# Shaping a minibinder against CheC

Our target is the chemotaxis protein CheC from Sulfolobaceae: MIIKSIRILFKFSYPYTLDLRDMIRILKDLSYVISDNLPLTPPGSMILGSVTALKDDLIVEFNNITGTISFFIQSLDKIDLVEEDLRRIIGNLNLGKIDYIELSLEMIFNGKLNLNLNMLGGEVVGLEVSSEKKNVRINSYMAMANSYSVLITYKLNEIKELDKVTEEINRDIQELENKGLR

Our starting binder has 66 residues: SLFPLVVTEEEMEENGVSYAEAVEIARRVLEEYEALRRARGPDGELSEAEKARFARLFKAAIRASR

Structure prediction before any mutation:
Amino acid sequence: MIIKSIRILFKFSYPYTLDLRDMIRILKDLSYVISDNLPLTPPGSMILGSVTALKDDLIVEFNNITGTISFFIQSLDKIDLVEEDLRRIIGNLNLGKIDYIELSLEMIFNGKLNLNLNMLGGEVVGLEVSSEKKNVRINSYMAMANSYSVLITYKLNEIKELDKVTEEINRDIQELENKGLR
Amino acid sequence: SLFPLVVTEEEMEENGVSYAEAVEIARRVLEEYEALRRARGPDGELSEAEKARFARLFKAAIRASR
Repeated sequence: MIIKSIRILFKFSYPYTLDLRDMIRILKDLSYVISDNLPLTPPGSMILGSVTALKDDLIVEFNNITGTISFFIQSLDKIDLVEEDLRRIIGNLNLGKIDYIELSLEMIFNGKLNLNLNMLGGEVVGLEVSSEKKNVRINSYMAMANSYSVLITYKLNEIKELDKVTEEINRDIQELENKGLR
Repeated sequence: SLFPLVVTEEEMEENGVSYAEAVEIARRVLEEYEALRRARGPDGELSEAEKARFARLFKAAIRASR
């Protein structure tokens, strides 16, 4: 099993009250690098849109139109760094309350996905399992490559729940390996 | 990378557009931008000319919202 991506998305209640310039300033203070320059604008202008910034192997994306901050990390060990940077961002900006948090984990497993199901004249090559707190999408990846992809999205309500999510992730990975999706 | 849509205080006053209305207009423009970006695939970055076109669309929508 290989982890392809980990995304942690934070949705906020007051997206339109924050100018991109303010977020860029805070990200630079946290040592993130942004390759593009903002257009020169008069004071009092609204600058709406998205910015993506990089620090080491952390990628952050902010969008003040949707009110979201997303972190992209390469390892679950980096969740603590995400929590640290997020707390400093929200401590310096008025973003309102966190409406929800989504942790998305994309993985590639070895082995043939064998669902043994046909419908509508075709072979079923994937499935989705959904509950209140978790969505799991499993898809055959180039059936001849002997691998399948799994995307799990965890819904959380508070930053402190990230402290425990790694244990749940590890249990879920074990269940996927042990419950015979081969 | 950046995708900026700019509107000035003067432009909002001239067109009778609130901050909330400007954000909603920007949301519609963002939907068009994201649709085009997705159609190009994961590595498809829009050119500066293409981004400028969306900026003009945003300004036109601000003016039309009166």

The site centers on a target strand running from Met46 to Thr52. The binder's first strand lies alongside it, with Ser1, Phe3, Leu5 and Val7 making backbone hydrogen bonds to the target's Thr52, Ser50, Leu48 and Met46, respectively. Binder side chains on this strand also reach the target loop from Asp36 to Pro42, while the binder's second helix rests against the target's Met46, Leu48 and Ile65.

Every structure and outcome here is computed, and none has been tested by experiment. We compare each design with the incumbent, the best design up to that point.

## Around the target's Met46 and Leu48

We begin with V7P, and the predicted effect is strongly negative. In the incumbent, the binder's Val7 packs against the target's Met46 and shares a backbone hydrogen bond with it. With proline, there is no reliable bound structure to inspect. Proline lacks an amide hydrogen and restricts the backbone, so it probably disrupts the strand pairing.

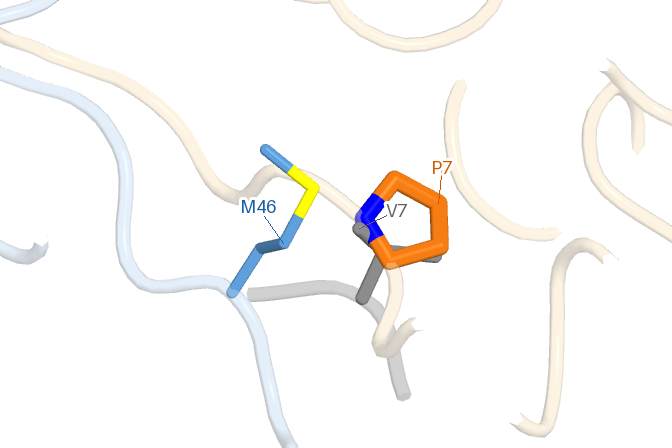
V7P beside the target's Met46, with the variant laid onto the earlier pose, the old side chain in gray, the new one in orange and target residues in blue. Dashes in these pictures mark polar contacts in a single prediction; the description keeps to bonds found in a majority of the models.

Next comes A26V, which is computed to be highly unfavorable. The binder's Ala26, on the second helix, sits against the target's Leu48 and Ile65. Valine adds just two methyl groups, yet the complex can no longer be placed with confidence. The likely reading is that this spot has room for very little side chain.

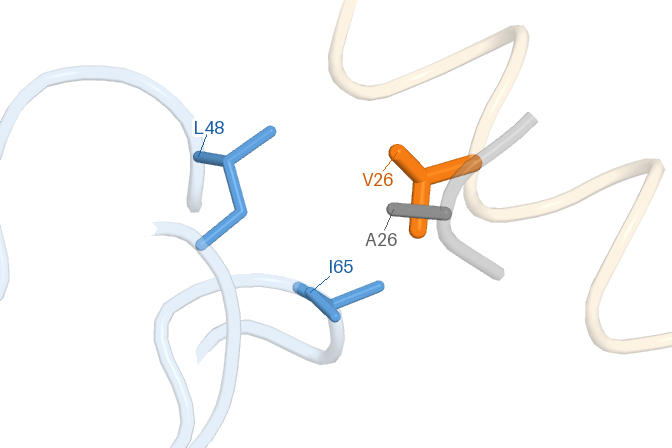
A26V with the target's Leu48 and Ile65.

With Y19A, the modelled interface improves. The binder's Tyr19, near the start of the same helix, packs against the target's Met46, and alanine keeps that contact. The ring is evidently dispensable, and removing it may let the helix settle more comfortably. This design becomes the incumbent.

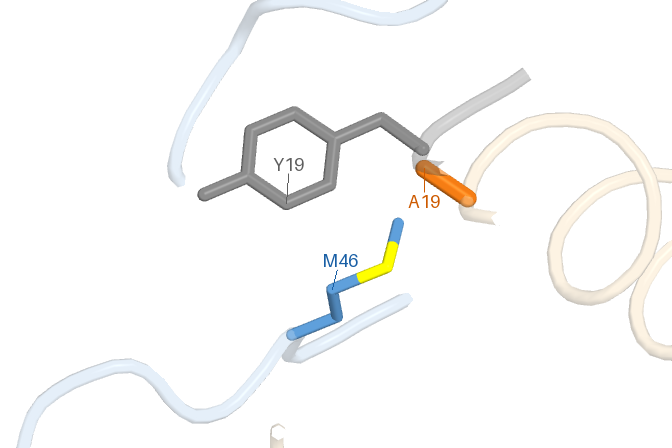
Y19A next to the target's Met46.

## The binder's second helix and the strand tip

Now take S1A and L30F together: the predicted effect is neutral. At the tip of the binder's strand, alanine keeps serine's hydrogen bond to the target's Thr52, as we would expect for a bond between backbones. On the helix, Leu30 touches the target's Ile65, and phenylalanine reaches Ser50 and Asn63 as well. The broader contact brings the pair no net advantage, and we keep neither change.

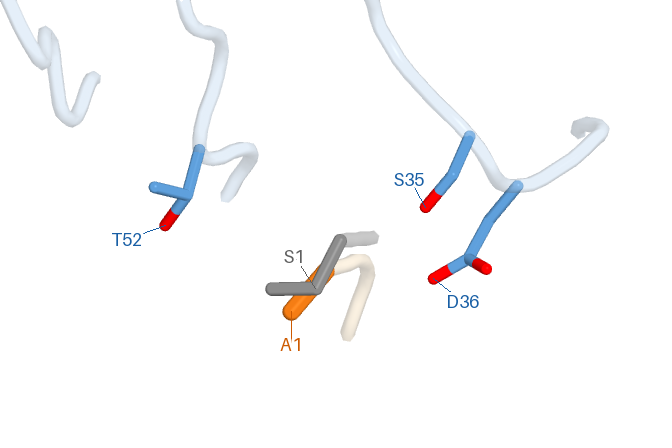
S1A with the target's Ser35, Asp36 and Thr52.

For A19F, the modelled interface deteriorates. Phenylalanine touches the target's Met46, as alanine does, but the binder residues nearby shift. Val7 stops packing on Met46, Glu9 leaves the target's Gly44, and Thr8 trades the target's Pro42 for Ser45. Both tyrosine and phenylalanine fare worse than alanine here, which suggests that a rigid ring crowds this corner. Ala19 stays.

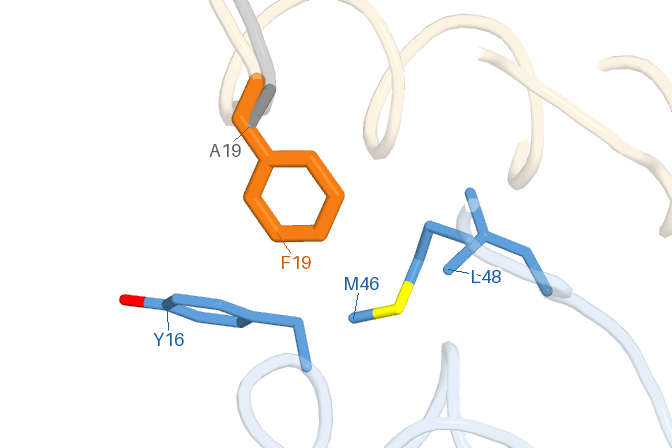
A19F among the target's Tyr16, Met46 and Leu48.

The change S18T is computed to make little difference. This binder position lies in the loop before the second helix, and neither serine nor threonine makes lasting contact with the target. The binder's Glu9 loses touch with the target's Gly44 at no apparent cost, and the incumbent stands.

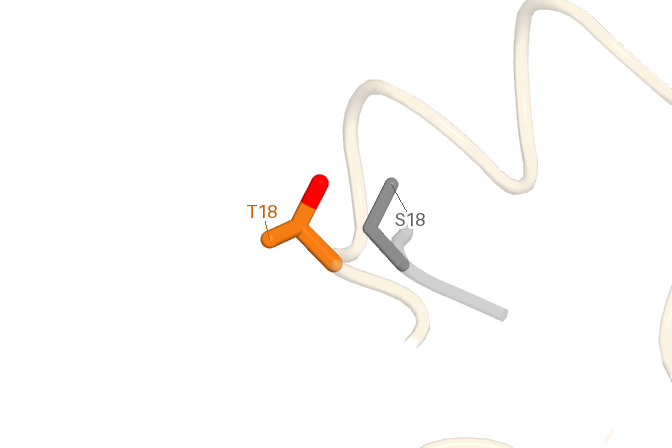
S18T, with no target residue close enough to be drawn.

## The paired strands and the helices behind them

Then we come to P4A, whose predicted effect is strongly positive. The binder's Pro4, in the middle of the strand, packs against the target's Pro39. Alanine only grazes the target's Leu20, Leu38, Ile47 and Leu48. Elsewhere, the binder's Ala22 gains the target's Met46, Val23 moves from the target's Tyr16 to Leu18, and Val6 lets go of the target's Thr41.

Direct packing hardly explains a gain this large. More plausibly, replacing proline frees the backbone to form a more regular strand, echoing what we saw at position 7. We carry Ala4 forward.

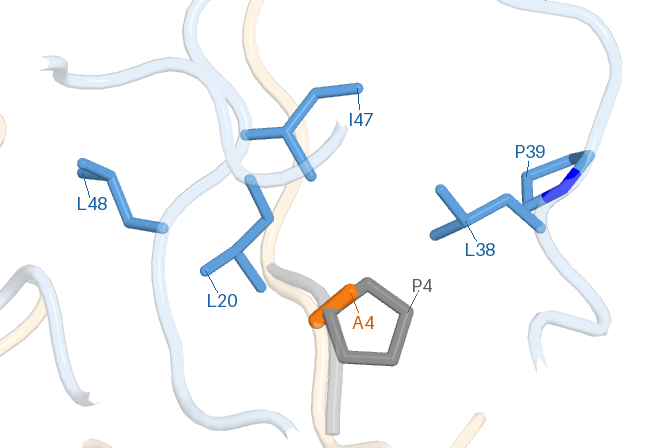
P4A with the target's Leu20, Leu38, Pro39, Ile47 and Leu48.

The combination of L30N and F54L is computed to be favorable. Like the leucine it replaces, the binder's Asn30 packs against the target's Ile65, and its amide adds a hydrogen bond to the target's Asn63. Position 54, on the binder's third helix, stays clear of the target with either side chain. The binder's Arg37 also gains a salt bridge to the target's Glu61, while Val23 loses the target's Leu48.

Matching a polar patch with a polar side chain is an attractive explanation, but neither change is tested alone, so we cannot assign the credit. Both enter the incumbent.

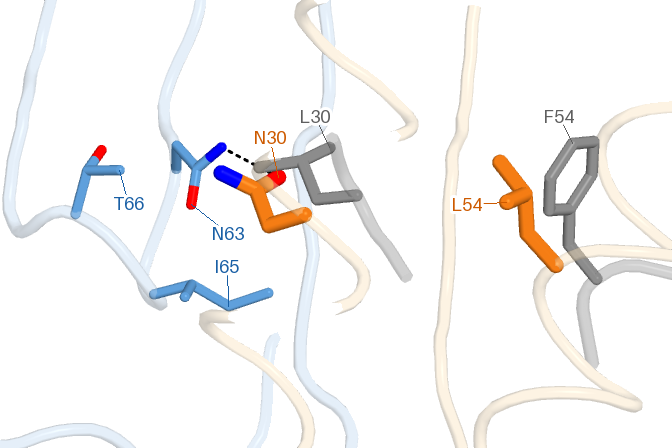
L30N and F54L, with the target's Asn63, Ile65 and Thr66.

Under F3S, the modelled interface deteriorates sharply. The binder's Phe3 pairs through its backbone with the target's Ser50, whereas serine loses that bond and merely brushes Leu48. The binder's Ser1 gives up its pairing with the target's Thr52 and bonds to Ser50 instead, and Leu2 comes off the target's Leu38 and Val51. New contacts from Ala4 and Val6 to the target's Pro39 do not compensate.

Why should a side chain matter to a backbone bond? Phenylalanine favors strand conformations, and it may hold this segment in register. We keep Phe3.

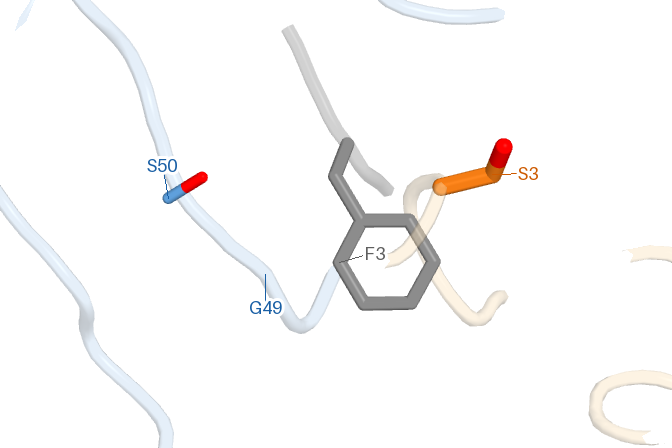
F3S beside the target's Gly49 and Ser50.

## The binder's outer surface and first helix

With A49E, the predicted effect is negligible. This position on the binder's third helix has no persistent target contact as alanine or as glutamate. The added charge presumably faces solvent, and the incumbent is unchanged.

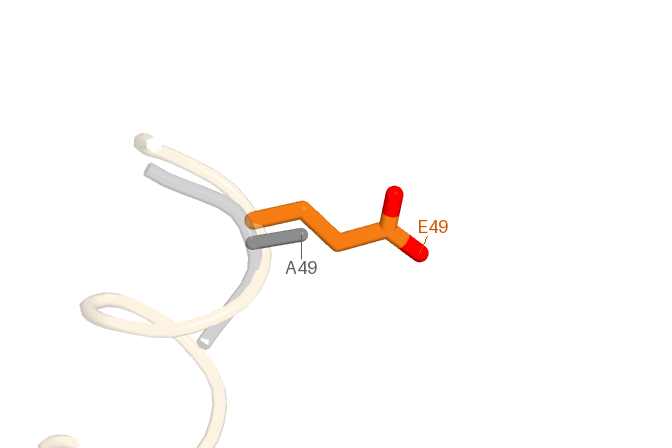
A49E, with no target residue near enough to show.

The modelled interface also holds level with M12L. The binder's Met12, on the first helix, packs against the target's Met46, which the shorter, branched leucine scarcely reaches. The binder's Glu34 also comes near the like-charged Glu61 of the target. Neither shift has an evident cost, so the Met12 contact appears secondary, though we retain the methionine.

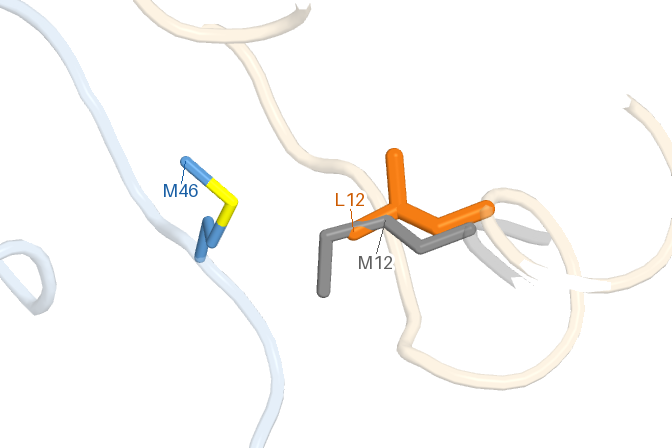
M12L next to the target's Met46.

Pairing M12L with E32V is again computed to be neutral. The binder's Leu12 makes the same faint contact with the target's Met46, and position 32, on the second helix, does not engage the target as glutamate or as valine. Neither change is adopted.

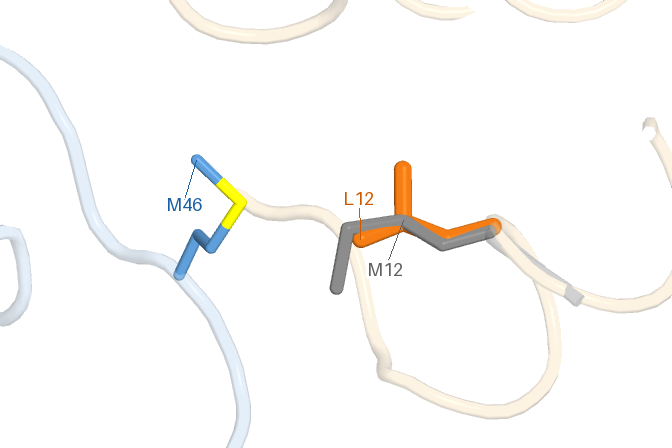
M12L and the target's Met46, in the design that also carries E32V.

## The binder's N-terminus

For L2N, the predicted effect is negative. The binder's Leu2 packs against the target's Asp36, Leu38 and Val51, and its backbone hydrogen-bonds to Asp36. Of these contacts, asparagine keeps only Val51, while forming hydrogen bonds to the target's Asn37 and the backbones of Ser35 and Thr52. The binder's Ser1 swaps its backbone pairing with Thr52 for a different hydrogen bond to that residue, Ala22 loses the target's Met46, and Val6 gains the target's Pro39 and Thr41.

The new polar bonds apparently cannot replace leucine's hydrophobic packing, perhaps because they compete with water. Leu2 remains.

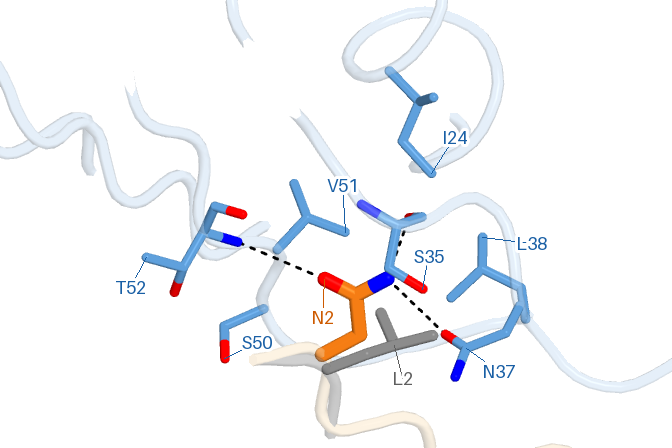
L2N among the target's Ile24, Ser35, Asn37, Leu38, Ser50, Val51 and Thr52.

One residue along, F3N is computed to be very unfavorable. Like serine, asparagine loses the backbone bond between binder position 3 and the target's Ser50, and only skims Leu48. The binder's Ser1 unpairs from the target's Thr52, Leu2 leaves Val51, and Val6 leaves Ile47. Ala4 and Val6 pick up the target's Pro39 and Thr41, respectively. Two small polar replacements now give a similar picture, supporting the idea that phenylalanine steadies the strand, and it stays.

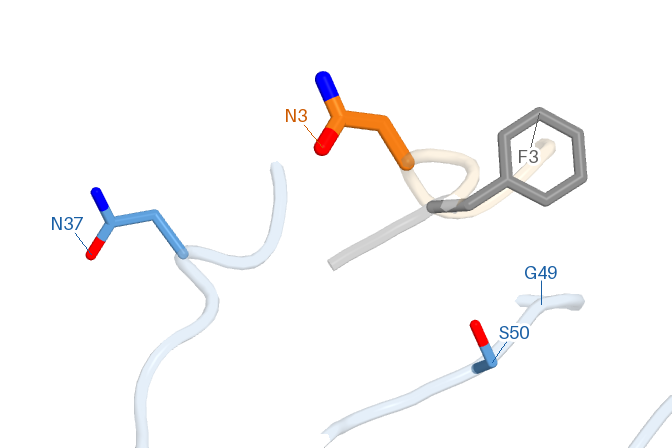
F3N with the target's Asn37, Gly49 and Ser50.

## The helix face at Ile65 and Met46

When A26E and R27I are made together, the modelled interface deteriorates severely. In the incumbent, both binder residues touch the target's Ile65, and Ala26 also meets Leu48. The new design yields no dependable binding arrangement. Forcing a larger, charged glutamate against hydrophobic side chains would fit the crowding we inferred for valine, but the change at position 27 may contribute too. We discard both.

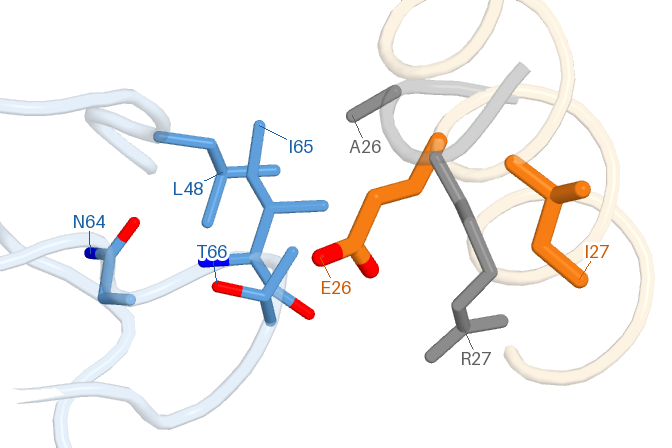
A26E and R27I laid onto the earlier pose, with the target's Leu48, Asn64, Ile65 and Thr66.

With M12L and A19R, the predicted effect is about nil. The binder's Leu12 again has little contact with the target's Met46, and Glu34 again approaches the target's Glu61. Arg19 keeps alanine's packing on Met46 and adds a hydrogen bond to the backbone of the target's Gly44. Since M12L alone is neutral, arginine seems to be tolerated, perhaps because its flexible chain can bend aside where a ring cannot. The incumbent stays.

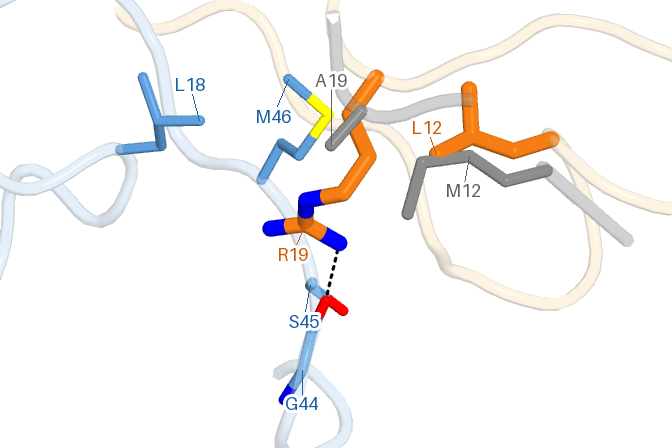
A19R and M12L with the target's Leu18, Gly44, Ser45 and Met46.

## What this target wants

The best design overall carries P4A, Y19A, L30N and F54L. Its interface is predicted with confidence and is computed to be far more favorable than the starting one.

Here is its sequence: SLFALVVTEEEMEENGVSAAEAVEIARRVNEEYEALRRARGPDGELSEAEKARLARLFKAAIRASR

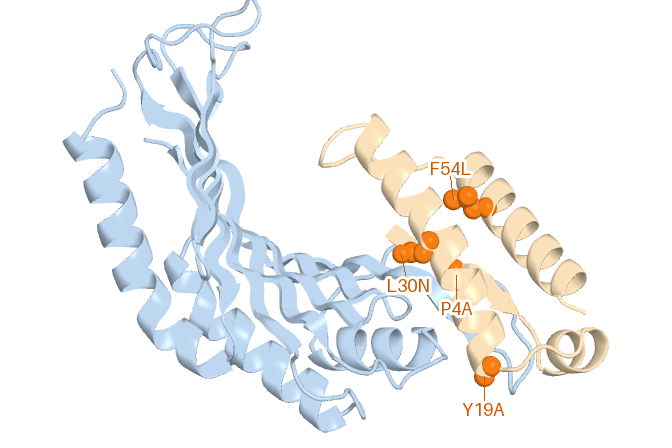
The whole final complex, with the target in pale blue, the binder in pale orange and the side chains that differ from the start as orange spheres.

Above all, the predictions favor an unbroken binder strand, paired through positions 1, 3, 5 and 7 with the target's Thr52, Ser50, Leu48 and Met46. They prefer hydrophobic leucine at binder position 2, against the target's Leu38 and Val51, with phenylalanine at 3, alanine at 4 and valine at 7. Avoid proline at 4 and 7, and small polar side chains at 2 and 3.

On the binder's second helix, the predictions favor tiny alanine at 26, against the target's Leu48 and Ile65, where even valine appears too large. Position 19, beside the target's Met46, suits alanine and seems to accept flexible arginine, but aromatic rings are best avoided. Toward the target's polar Asn63 and Glu61, the favored design presents Asn30 and Arg37, although their individual contributions remain untested. The changes tried at binder positions 12, 18, 32 and 49 matter little, so the predictions point us toward a regular strand and a snugly fitting helix.